# Shaping a minibinder against a VRR-NUC domain

How does a small protein grip a surface that combines an exposed strand edge, hydrophobic side chains and glycine-bearing loops? Backbone groups need hydrogen-bond partners once they leave water, while nonpolar surfaces need a complementary shape. That is the problem this site, on a VRR-NUC domain-containing protein from Bacillota, poses for a 72-residue minibinder.

Target sequence: MESEKVTEAYLRDEIKKLGGKAYKFVSPGETGVPDRLCILPGGKVFFVETKSEGKKSTPKQRQQQKRMRDLGCRVYSDVDTKAKVREVIRDAIHAT

Starting binder: SEEHNRIELSSKAFMMAMVAITAAARASSKEEFEKQAKRILDIIRKNAKGKNAPRTMKQGKKIINDIWRFKQ

Co-folded model of the target and the binder:
């Protein structure tokens, strides 16, 4: 069972191993935006909302994720395990 | 570590900055990249207030430089 902090650290470390960089967003109050910006070699930029294992995005988070996607951002939701982090990175690497 | 990679903005400003960041990453020319880079910095300049504004601007410039580097 992974806590959110464990999954966040795993994401950061795996991104770093691939030569990329992860940034944490901090905003006053409740925001609903993804809390990670990830950049991989090849100019691949994507956003990740990490969660504790089994937790889902709130309605506000889902609303903001949809708005970001509609505006052309690559957004990965409900990333709550190391296995899902690996899936996200694999998908992002193969994106053009 | 994590503090060096933090961006502090309101959620609306972050949304607009995220869109511009995505566009910068996808830019097919240096001219388009610079246009999006300016857009990112303008969003931050207009929306980062108080004592954290210089730090937020610095982090925005860092992200822009990283995007350019990772596109090479």
């Amino acid at each position: 069972m992974e806590s959110e902090k464990v999954t966040e650290a795993y994401l950061r470390d795996e991104i770093k191993k691939l030569g990329g960089k992860a940034y944490k967003f901090v905003s006053p109050g409740e925001t609903g935006v993804p809390d990670r910006l990830c950049i991989l070699p090849g100019g691949k930029v994507f956003f990740v909302e990490t969660k504790s294992e089994g937790k889902k995005s709130t309605p506000k988070q889902r609303q903001q994720q949809k708005r970001m996607r509609d505006l052309g951002c690559r957004v990965y939701s409900d990333v709550d395990t190391k296995a899902k982090v690996r899936e996200v990175i694999r998908d992002a690497i193969h994106a053009t | 570590s994590e503090e060096h990679n933090r961006i502090e903005l309101s959620s609306k400003a972050f949304m607009m900055a995220m869109v511009a960041i995505t566009a910068a990453a996808r830019a097919s020319s240096k001219e388009e990249f610079e246009k999006q880079a300016k857009r990112i910095l303008d969003i931050i300049r207009k929306n980062a207030k108080g004592k954290n504004a210089p730090r937020t601007m610095k982090q925005g410039k860092k992200i822009i430089n990283d995007i350019w580097r990772f596109k090479q």

Every structure and outcome here is a computed prediction, untested by experiment. Each mutant is built on the running best, initially the starting binder, and compared with it. Mutations are always in the binder.

## 1. Glu2Tyr

Q: What does Glu2Tyr do in the binder's opening loop?

A: Predicted affinity is about the same, so Glu2 stays. The glutamate has no steady partner, whereas tyrosine lies against target Arg12 and Arg36 and hydrogen-bonds to the backbone of target Glu8. Meanwhile, binder Ser11 leaves target Thr31. New contacts need not bring a net gain.

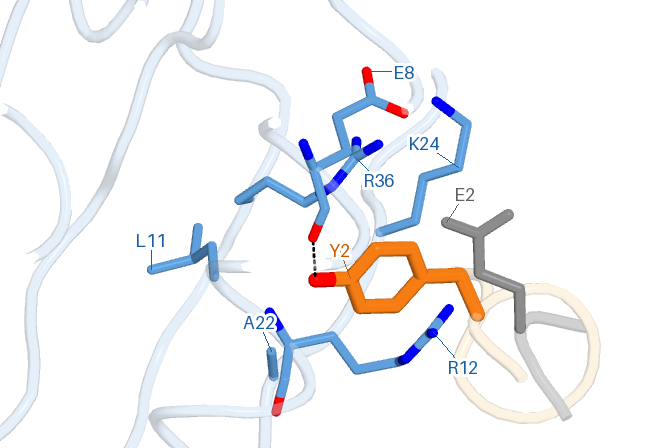
Glu2Tyr near target Glu8, Arg12 and Arg36, with the old side chain gray, the new one orange and target residues blue. Only one of the repeated predictions is pictured each time, with dashes for its possible hydrogen bonds; the text counts only contacts that most of the models share.

## 2. Asn5Glu and Asp66Tyr

Q: What if Asn5Glu, in that loop, accompanies Asp66Tyr in helix 3?

A: Computed binding goes down, and neither is kept. Glu5 exchanges a hydrogen bond to target Ala22's backbone for a salt bridge with target Lys21. Tyr66 gives up aspartate's links to target Lys21 and Tyr23, instead bonding to Gly19's backbone and resting against Gly20, Lys21 and Ile39. Binder Phe70 also loses its backbone bond to target Gly42. Either mutation could be responsible.

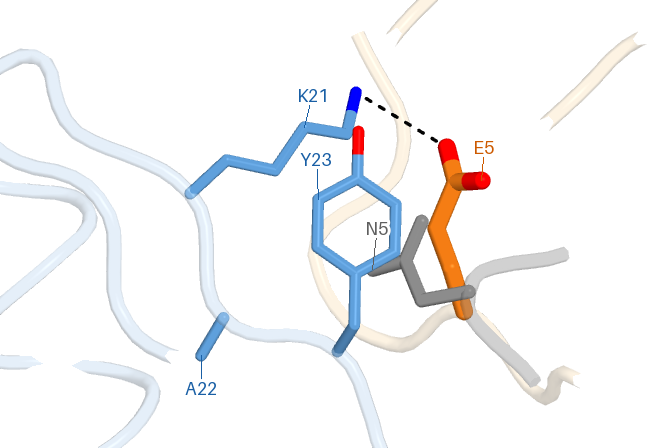
Asn5Glu beside target Lys21, Ala22 and Tyr23.

## 3. Leu9Ile

Q: Does Leu9Ile, just after the binder's strand, matter?

A: Predicted binding hardly moves, and Leu9 remains. Leucine makes backbone hydrogen bonds with target Val26 and Ser27, while isoleucine only grazes Ser27. The contacts do not explain why that loss is tolerated.

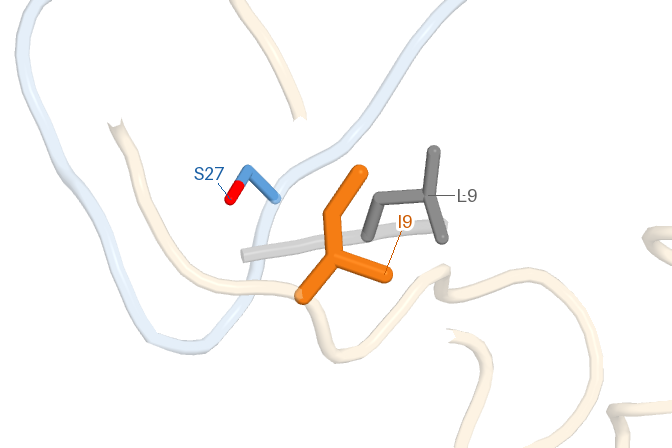
Leu9Ile near target Ser27, with the old binder laid onto the new pose.

## 4. Ile7Leu

Q: And the opposite exchange, Ile7Leu, within the strand?

A: This mutant is expected to bind about equally well and is set aside. Both residues touch target Phe25 and pair with the backbone of Lys24 and Val26, a pairing that needs no side-chain atoms.

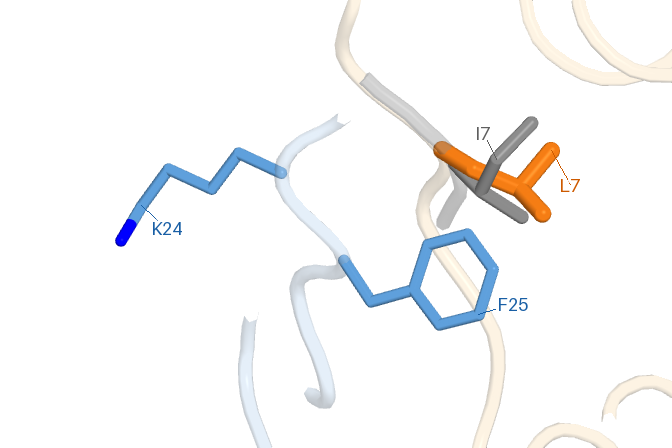
Ile7Leu beside target Lys24 and Phe25.

## 5. Arg6Asp

Q: What happens when Arg6Asp reverses a charge on the strand?

A: Computed binding stays level, and Arg6 is retained. Either side chain leans on target Val26 without forming a salt bridge, which suggests that charge matters little here.

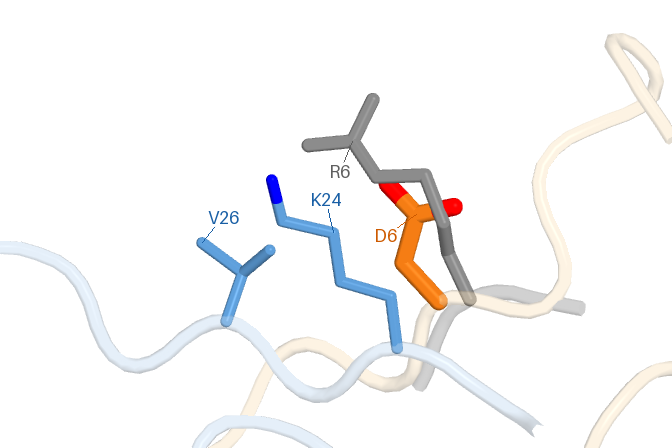
Arg6Asp beside target Lys24 and Val26.

## 6. Phe70Met

Q: How does Phe70Met, near the end of helix 3, fare?

A: Predicted affinity rises, making this the running best. Methionine lacks the ring's contacts with target Gly19 and Lys21, but keeps those with Gly20, Ile39, Leu40 and Pro41, along with backbone bonds to Gly42 and Gly43. A flexible chain may settle between these loops more easily than a rigid ring.

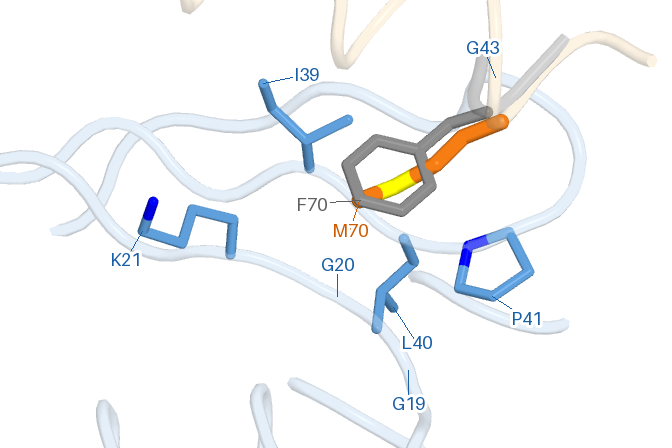
Phe70Met among target Gly20, Lys21, Ile39, Leu40 and Pro41.

## 7. Ile7Leu and Phe14Leu

Q: What comes of pairing Ile7Leu with Phe14Leu in helix 1?

A: The pair is predicted to strengthen binding, and both are carried forward. Leu7 preserves the strand pairing but no longer touches target Tyr23. Leu14 meets target Phe25, where phenylalanine also reached Val33 and Pro34, and binder Leu9 regains a backbone bond to target Ser27. Ile7Leu alone was neutral, which points toward position 14, although that comparison used an earlier background.

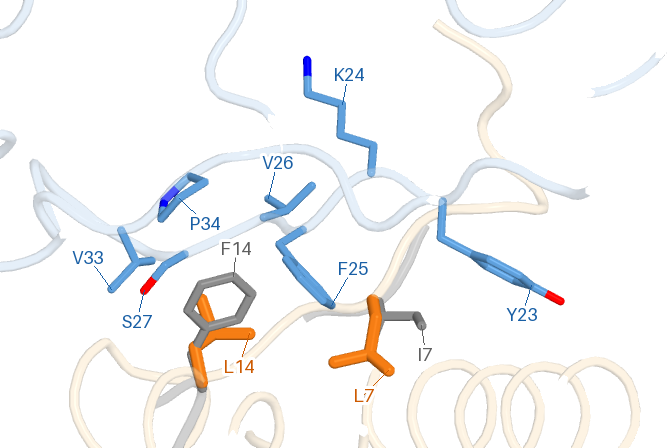
Phe14Leu and Ile7Leu around target Tyr23, Phe25, Ser27 and Val33.

## 8. Gln59Thr

Q: What does shortening a helix 3 side chain with Gln59Thr do?

A: The mutant is predicted to bind better and becomes the running best. Glutamine scarcely reaches target Tyr23, whereas threonine sits against it, perhaps because its branch offers nonpolar surface close to the helix. Elsewhere, binder Asn5 gains a hydrogen bond to target Lys21, and binder Ser11 shifts from target Thr31 to Glu30.

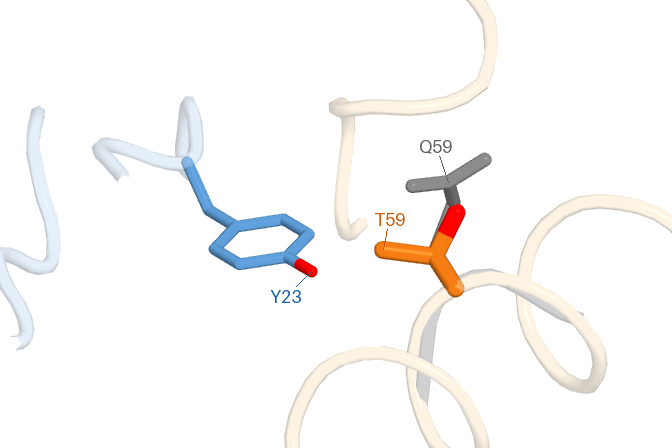
Gln59Thr beside target Tyr23.

## 9. Leu9Gln and Leu14Tyr

Q: Suppose two leucines change together, as Leu9Gln and Leu14Tyr?

A: The result is expected to be a weaker binder, so both leucines stay. Gln9 loses the backbone bonds to target Val26 and Ser27, while Tyr14 trades target Val33 for Pro28. Binder Asn5 also unpairs from target Lys24. The strand seems to loosen at both ends, though the blame cannot be divided.

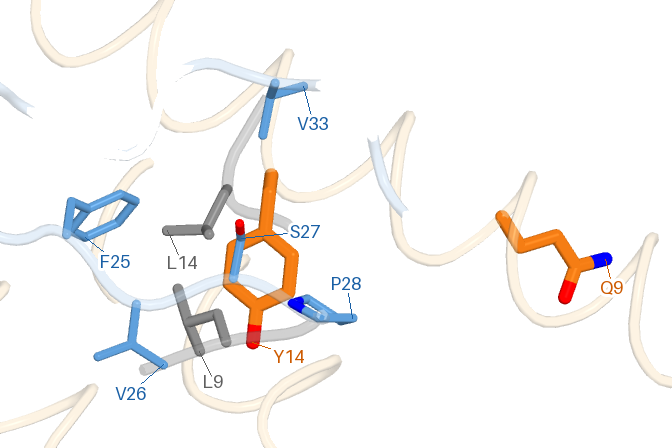
Leu14Tyr and Leu9Gln near target Phe25, Val26, Ser27 and Pro28.

## 10. Leu14Phe and Thr59Tyr

Q: How do two aromatic rings, from Leu14Phe and Thr59Tyr, affect the complex?

A: Predicted affinity falls sharply, and the pair is dropped. Phe14 keeps target Phe25 and Val33 but loses Ser27, and Tyr59 only brushes target Tyr23, where threonine nestled. Hydrogen bonds to target Lys21 and Glu30 disappear too. Both rings may be too bulky, but their effects are not separated.

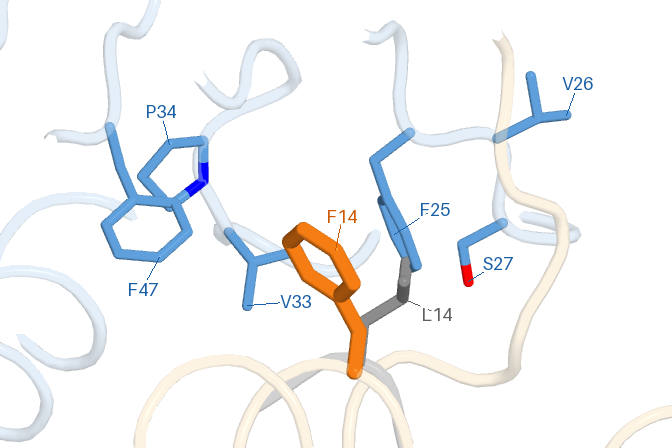
Leu14Phe among target Phe25, Ser27 and Val33.

## 11. Val19Leu

Q: What does the extra carbon of Val19Leu change in helix 1?

A: Computed binding is essentially unchanged, leaving Val19 in place. Both residues touch target Leu71, and leucine also reaches Met68. Binder Met15 and Met18 already contact that methionine, so there may be little left to bury.

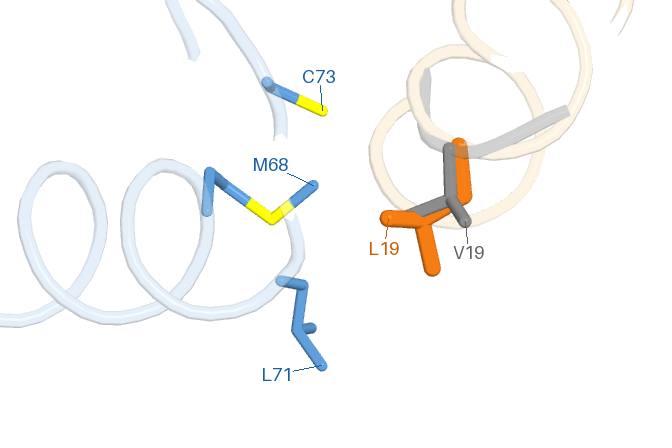
Val19Leu near target Met68, Leu71 and Cys73.

## 12. Glu8Gln

Q: Does removing a strand charge with Glu8Gln register?

A: Predicted affinity holds steady, and Glu8 stays. Acid and amide lie alike against target Val26 and Pro28, contacts that presumably need no charge.

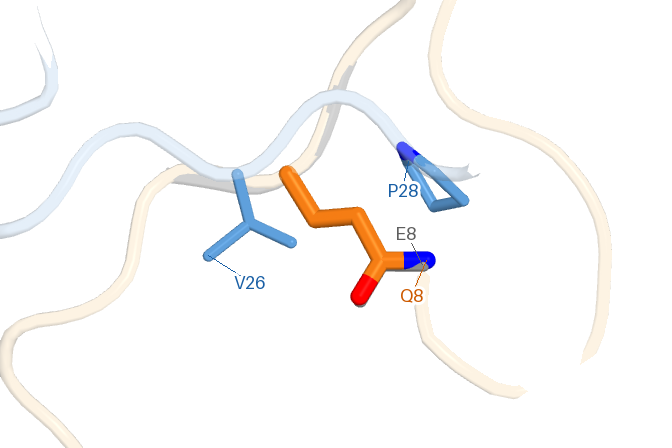
Glu8Gln beside target Val26 and Pro28.

## 13. Asp66Phe

Q: What if Asp66Phe makes a polar position in helix 3 hydrophobic?

A: The mutant is predicted to bind much as before and is not adopted. A hydrogen bond to target Tyr23 gives way to packing against Gly20, Lys21 and Ile39, while binder Thr59 loses its hold on that tyrosine. Gains and losses may cancel.

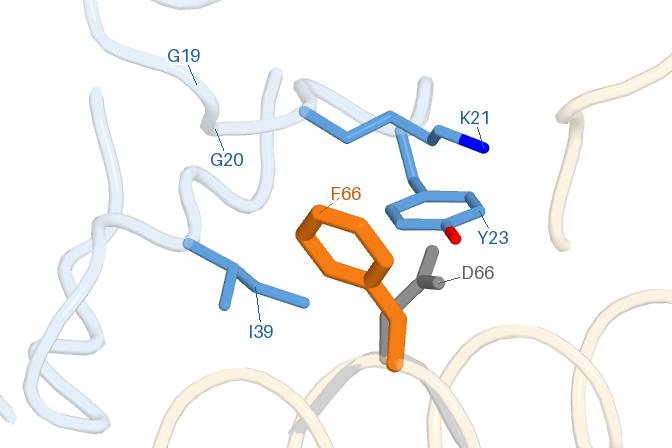
Asp66Phe among target Gly20, Lys21, Tyr23 and Ile39.

## 14. Arg26Tyr

Q: How does Arg26Tyr, late in helix 1, compare?

A: There is no clear shift in computed binding, so Arg26 remains. Arginine hydrogen-bonds to the backbone of target Gly72, which tyrosine merely skims. That bond seems to contribute little, possibly because water competes for it.

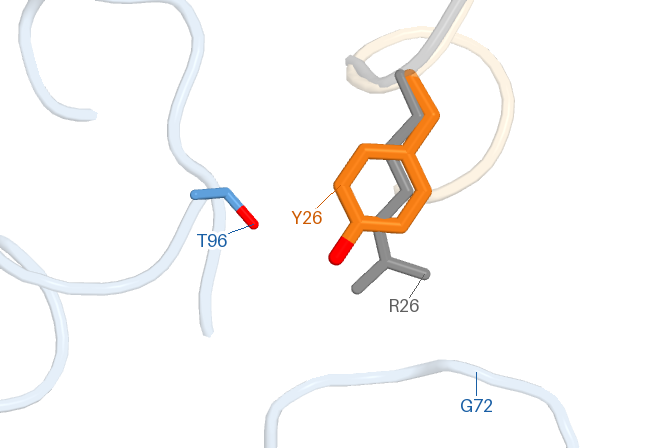
Arg26Tyr near target Gly72 and Thr96.

## 15. Met18Val

Q: What follows when Met18Val shortens a helix 1 residue facing the hydrophobic patch?

A: Predicted affinity is similar, and Met18 is kept. Valine loses target Pro34 but still reaches Phe25, Phe47, Met68 and Cys73. A smaller nonpolar group apparently covers enough of the patch.

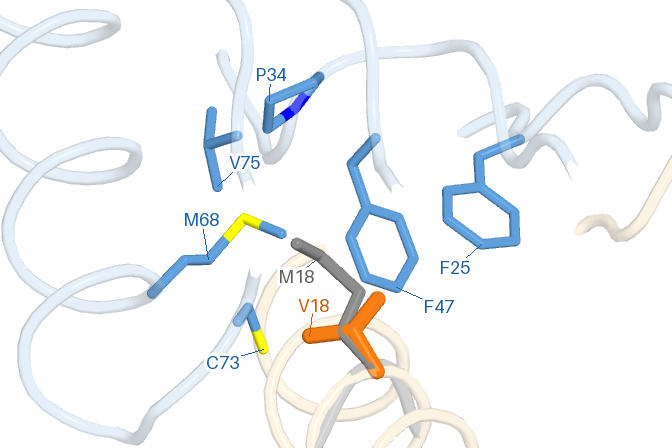
Met18Val among target Phe25, Pro34, Phe47, Met68 and Cys73.

## 16. Arg6Glu

Q: What about a longer acid on the strand, Arg6Glu?

A: Modelled binding is about even, and the running best stands. Glutamate rests on target Lys24 and Val26 just as arginine does. As with aspartate, no salt bridge appears despite the nearby lysine.

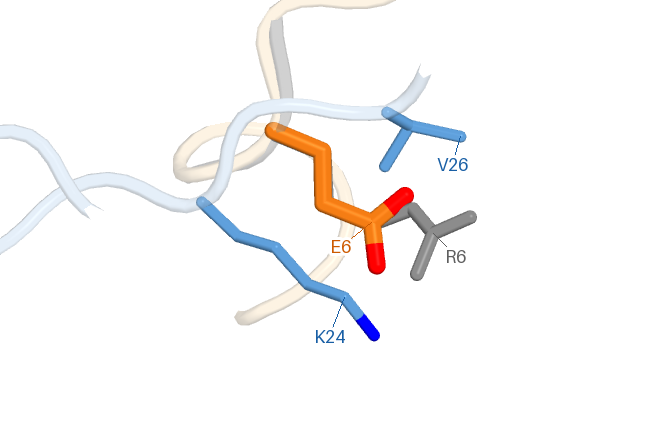
Arg6Glu beside target Lys24 and Val26.

## 17. Glu8Tyr

Q: How does the strand respond to a ring, with Glu8Tyr?

A: The mutant is expected to be a comparable binder and is passed over. Tyrosine retains target Val26 but loses Pro28. Together with the glutamine result, this suggests a permissive position.

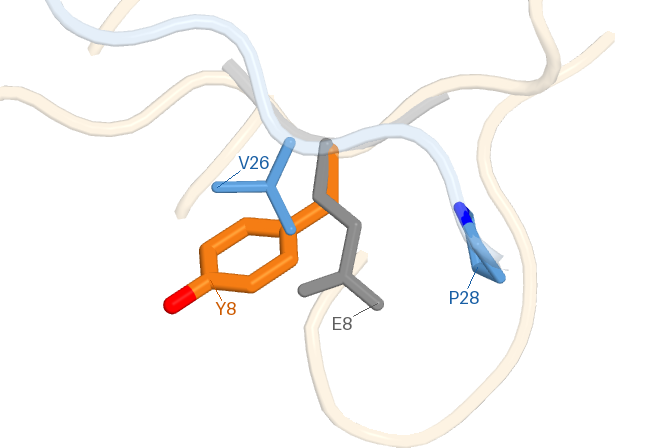
Glu8Tyr beside target Val26 and Pro28.

## 18. Leu14Ser and Ile21Ser

Q: What happens when Leu14Ser and Ile21Ser put small polar groups on helix 1?

A: Computed binding changes little, and neither is kept. Ser14 holds target Phe25 but loses Ser27 and Val33. Ser21 only grazes target Leu37 and Val45, where isoleucine engaged both plus Phe47. New contacts, including a salt bridge from binder Glu2 to target Arg12, may compensate, but the tolerance is not clearly explained.

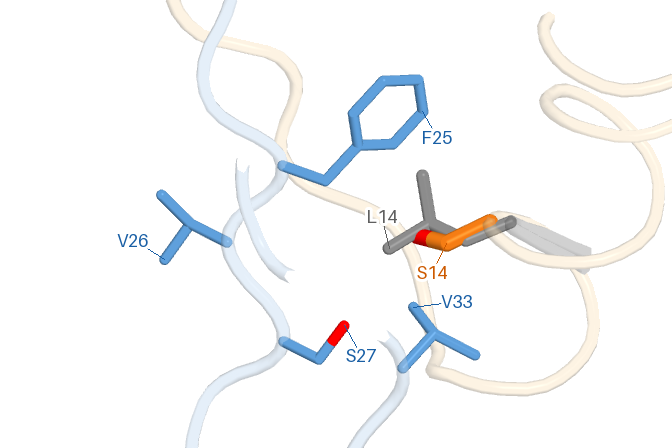
Leu14Ser near target Phe25, Ser27 and Val33.

## 19. Leu14Tyr

Q: What does Leu14Tyr do by itself?

A: It is predicted to weaken binding, so Leu14 stays. Tyrosine keeps target Phe25 and Val33 and hydrogen-bonds to Pro34's backbone, but loses Ser27, while binder Met18 comes away from target Pro34. Since leucine and serine are both accommodated, the ring's bulk is a plausible cause.

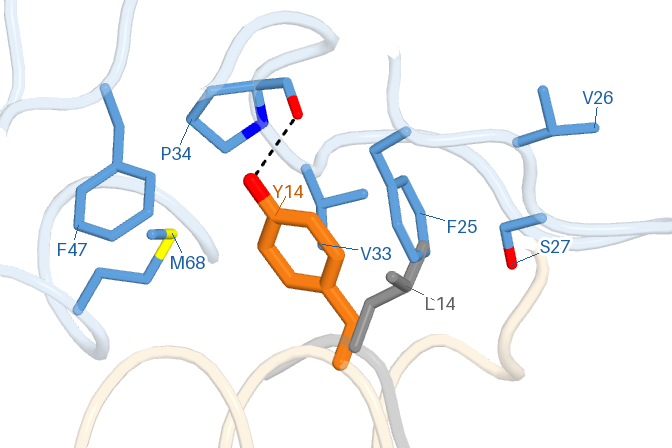
Leu14Tyr among target Phe25, Ser27, Val33 and Pro34.

## What this target wants

The overall best is mutant 8, which carries Ile7Leu, Phe14Leu, Gln59Thr and Phe70Met. It is predicted to bind far better than the start, with a confidently modelled interface.

Final binder: SEEHNRLELSSKALMMAMVAITAAARASSKEEFEKQAKRILDIIRKNAKGKNAPRTMKTGKKIINDIWRMKQ

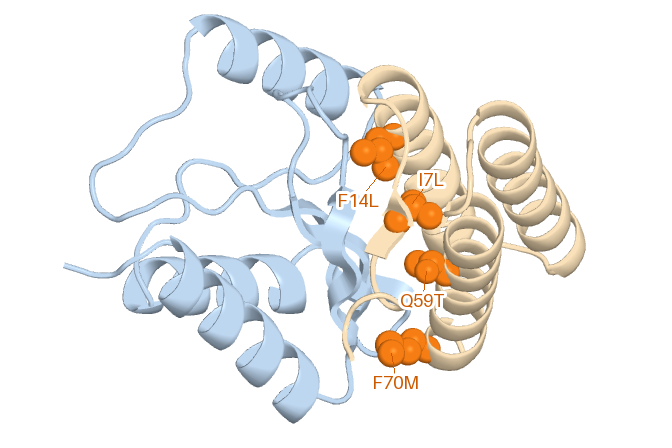
The final complex, with the target pale blue, the binder pale orange and side chains that differ from the start as orange spheres.

The predictions favor a binder whose backbone at positions 5, 7 and 9 pairs with target Lys24 and Val26, while side chains at 6 and 8 can vary. Helix 1 covers the target's hydrophobic patch around Phe25, Phe47 and Met68 with nonpolar residues at 14, 15, 18, 19 and 21, although some trimming is tolerated. On helix 3, they favor compact threonine at 59 against target Tyr23 and flexible methionine at 70 against target Ile39 and Pro41.

The clearest thing to avoid is an aromatic ring at binder position 14. Tyrosine at 59, glutamine at 9 and the combination of Glu5 with Tyr66 are also suspect, though only on evidence from paired mutations. At this site, predicted affinity seems to follow how well a side chain fits more than how much it touches.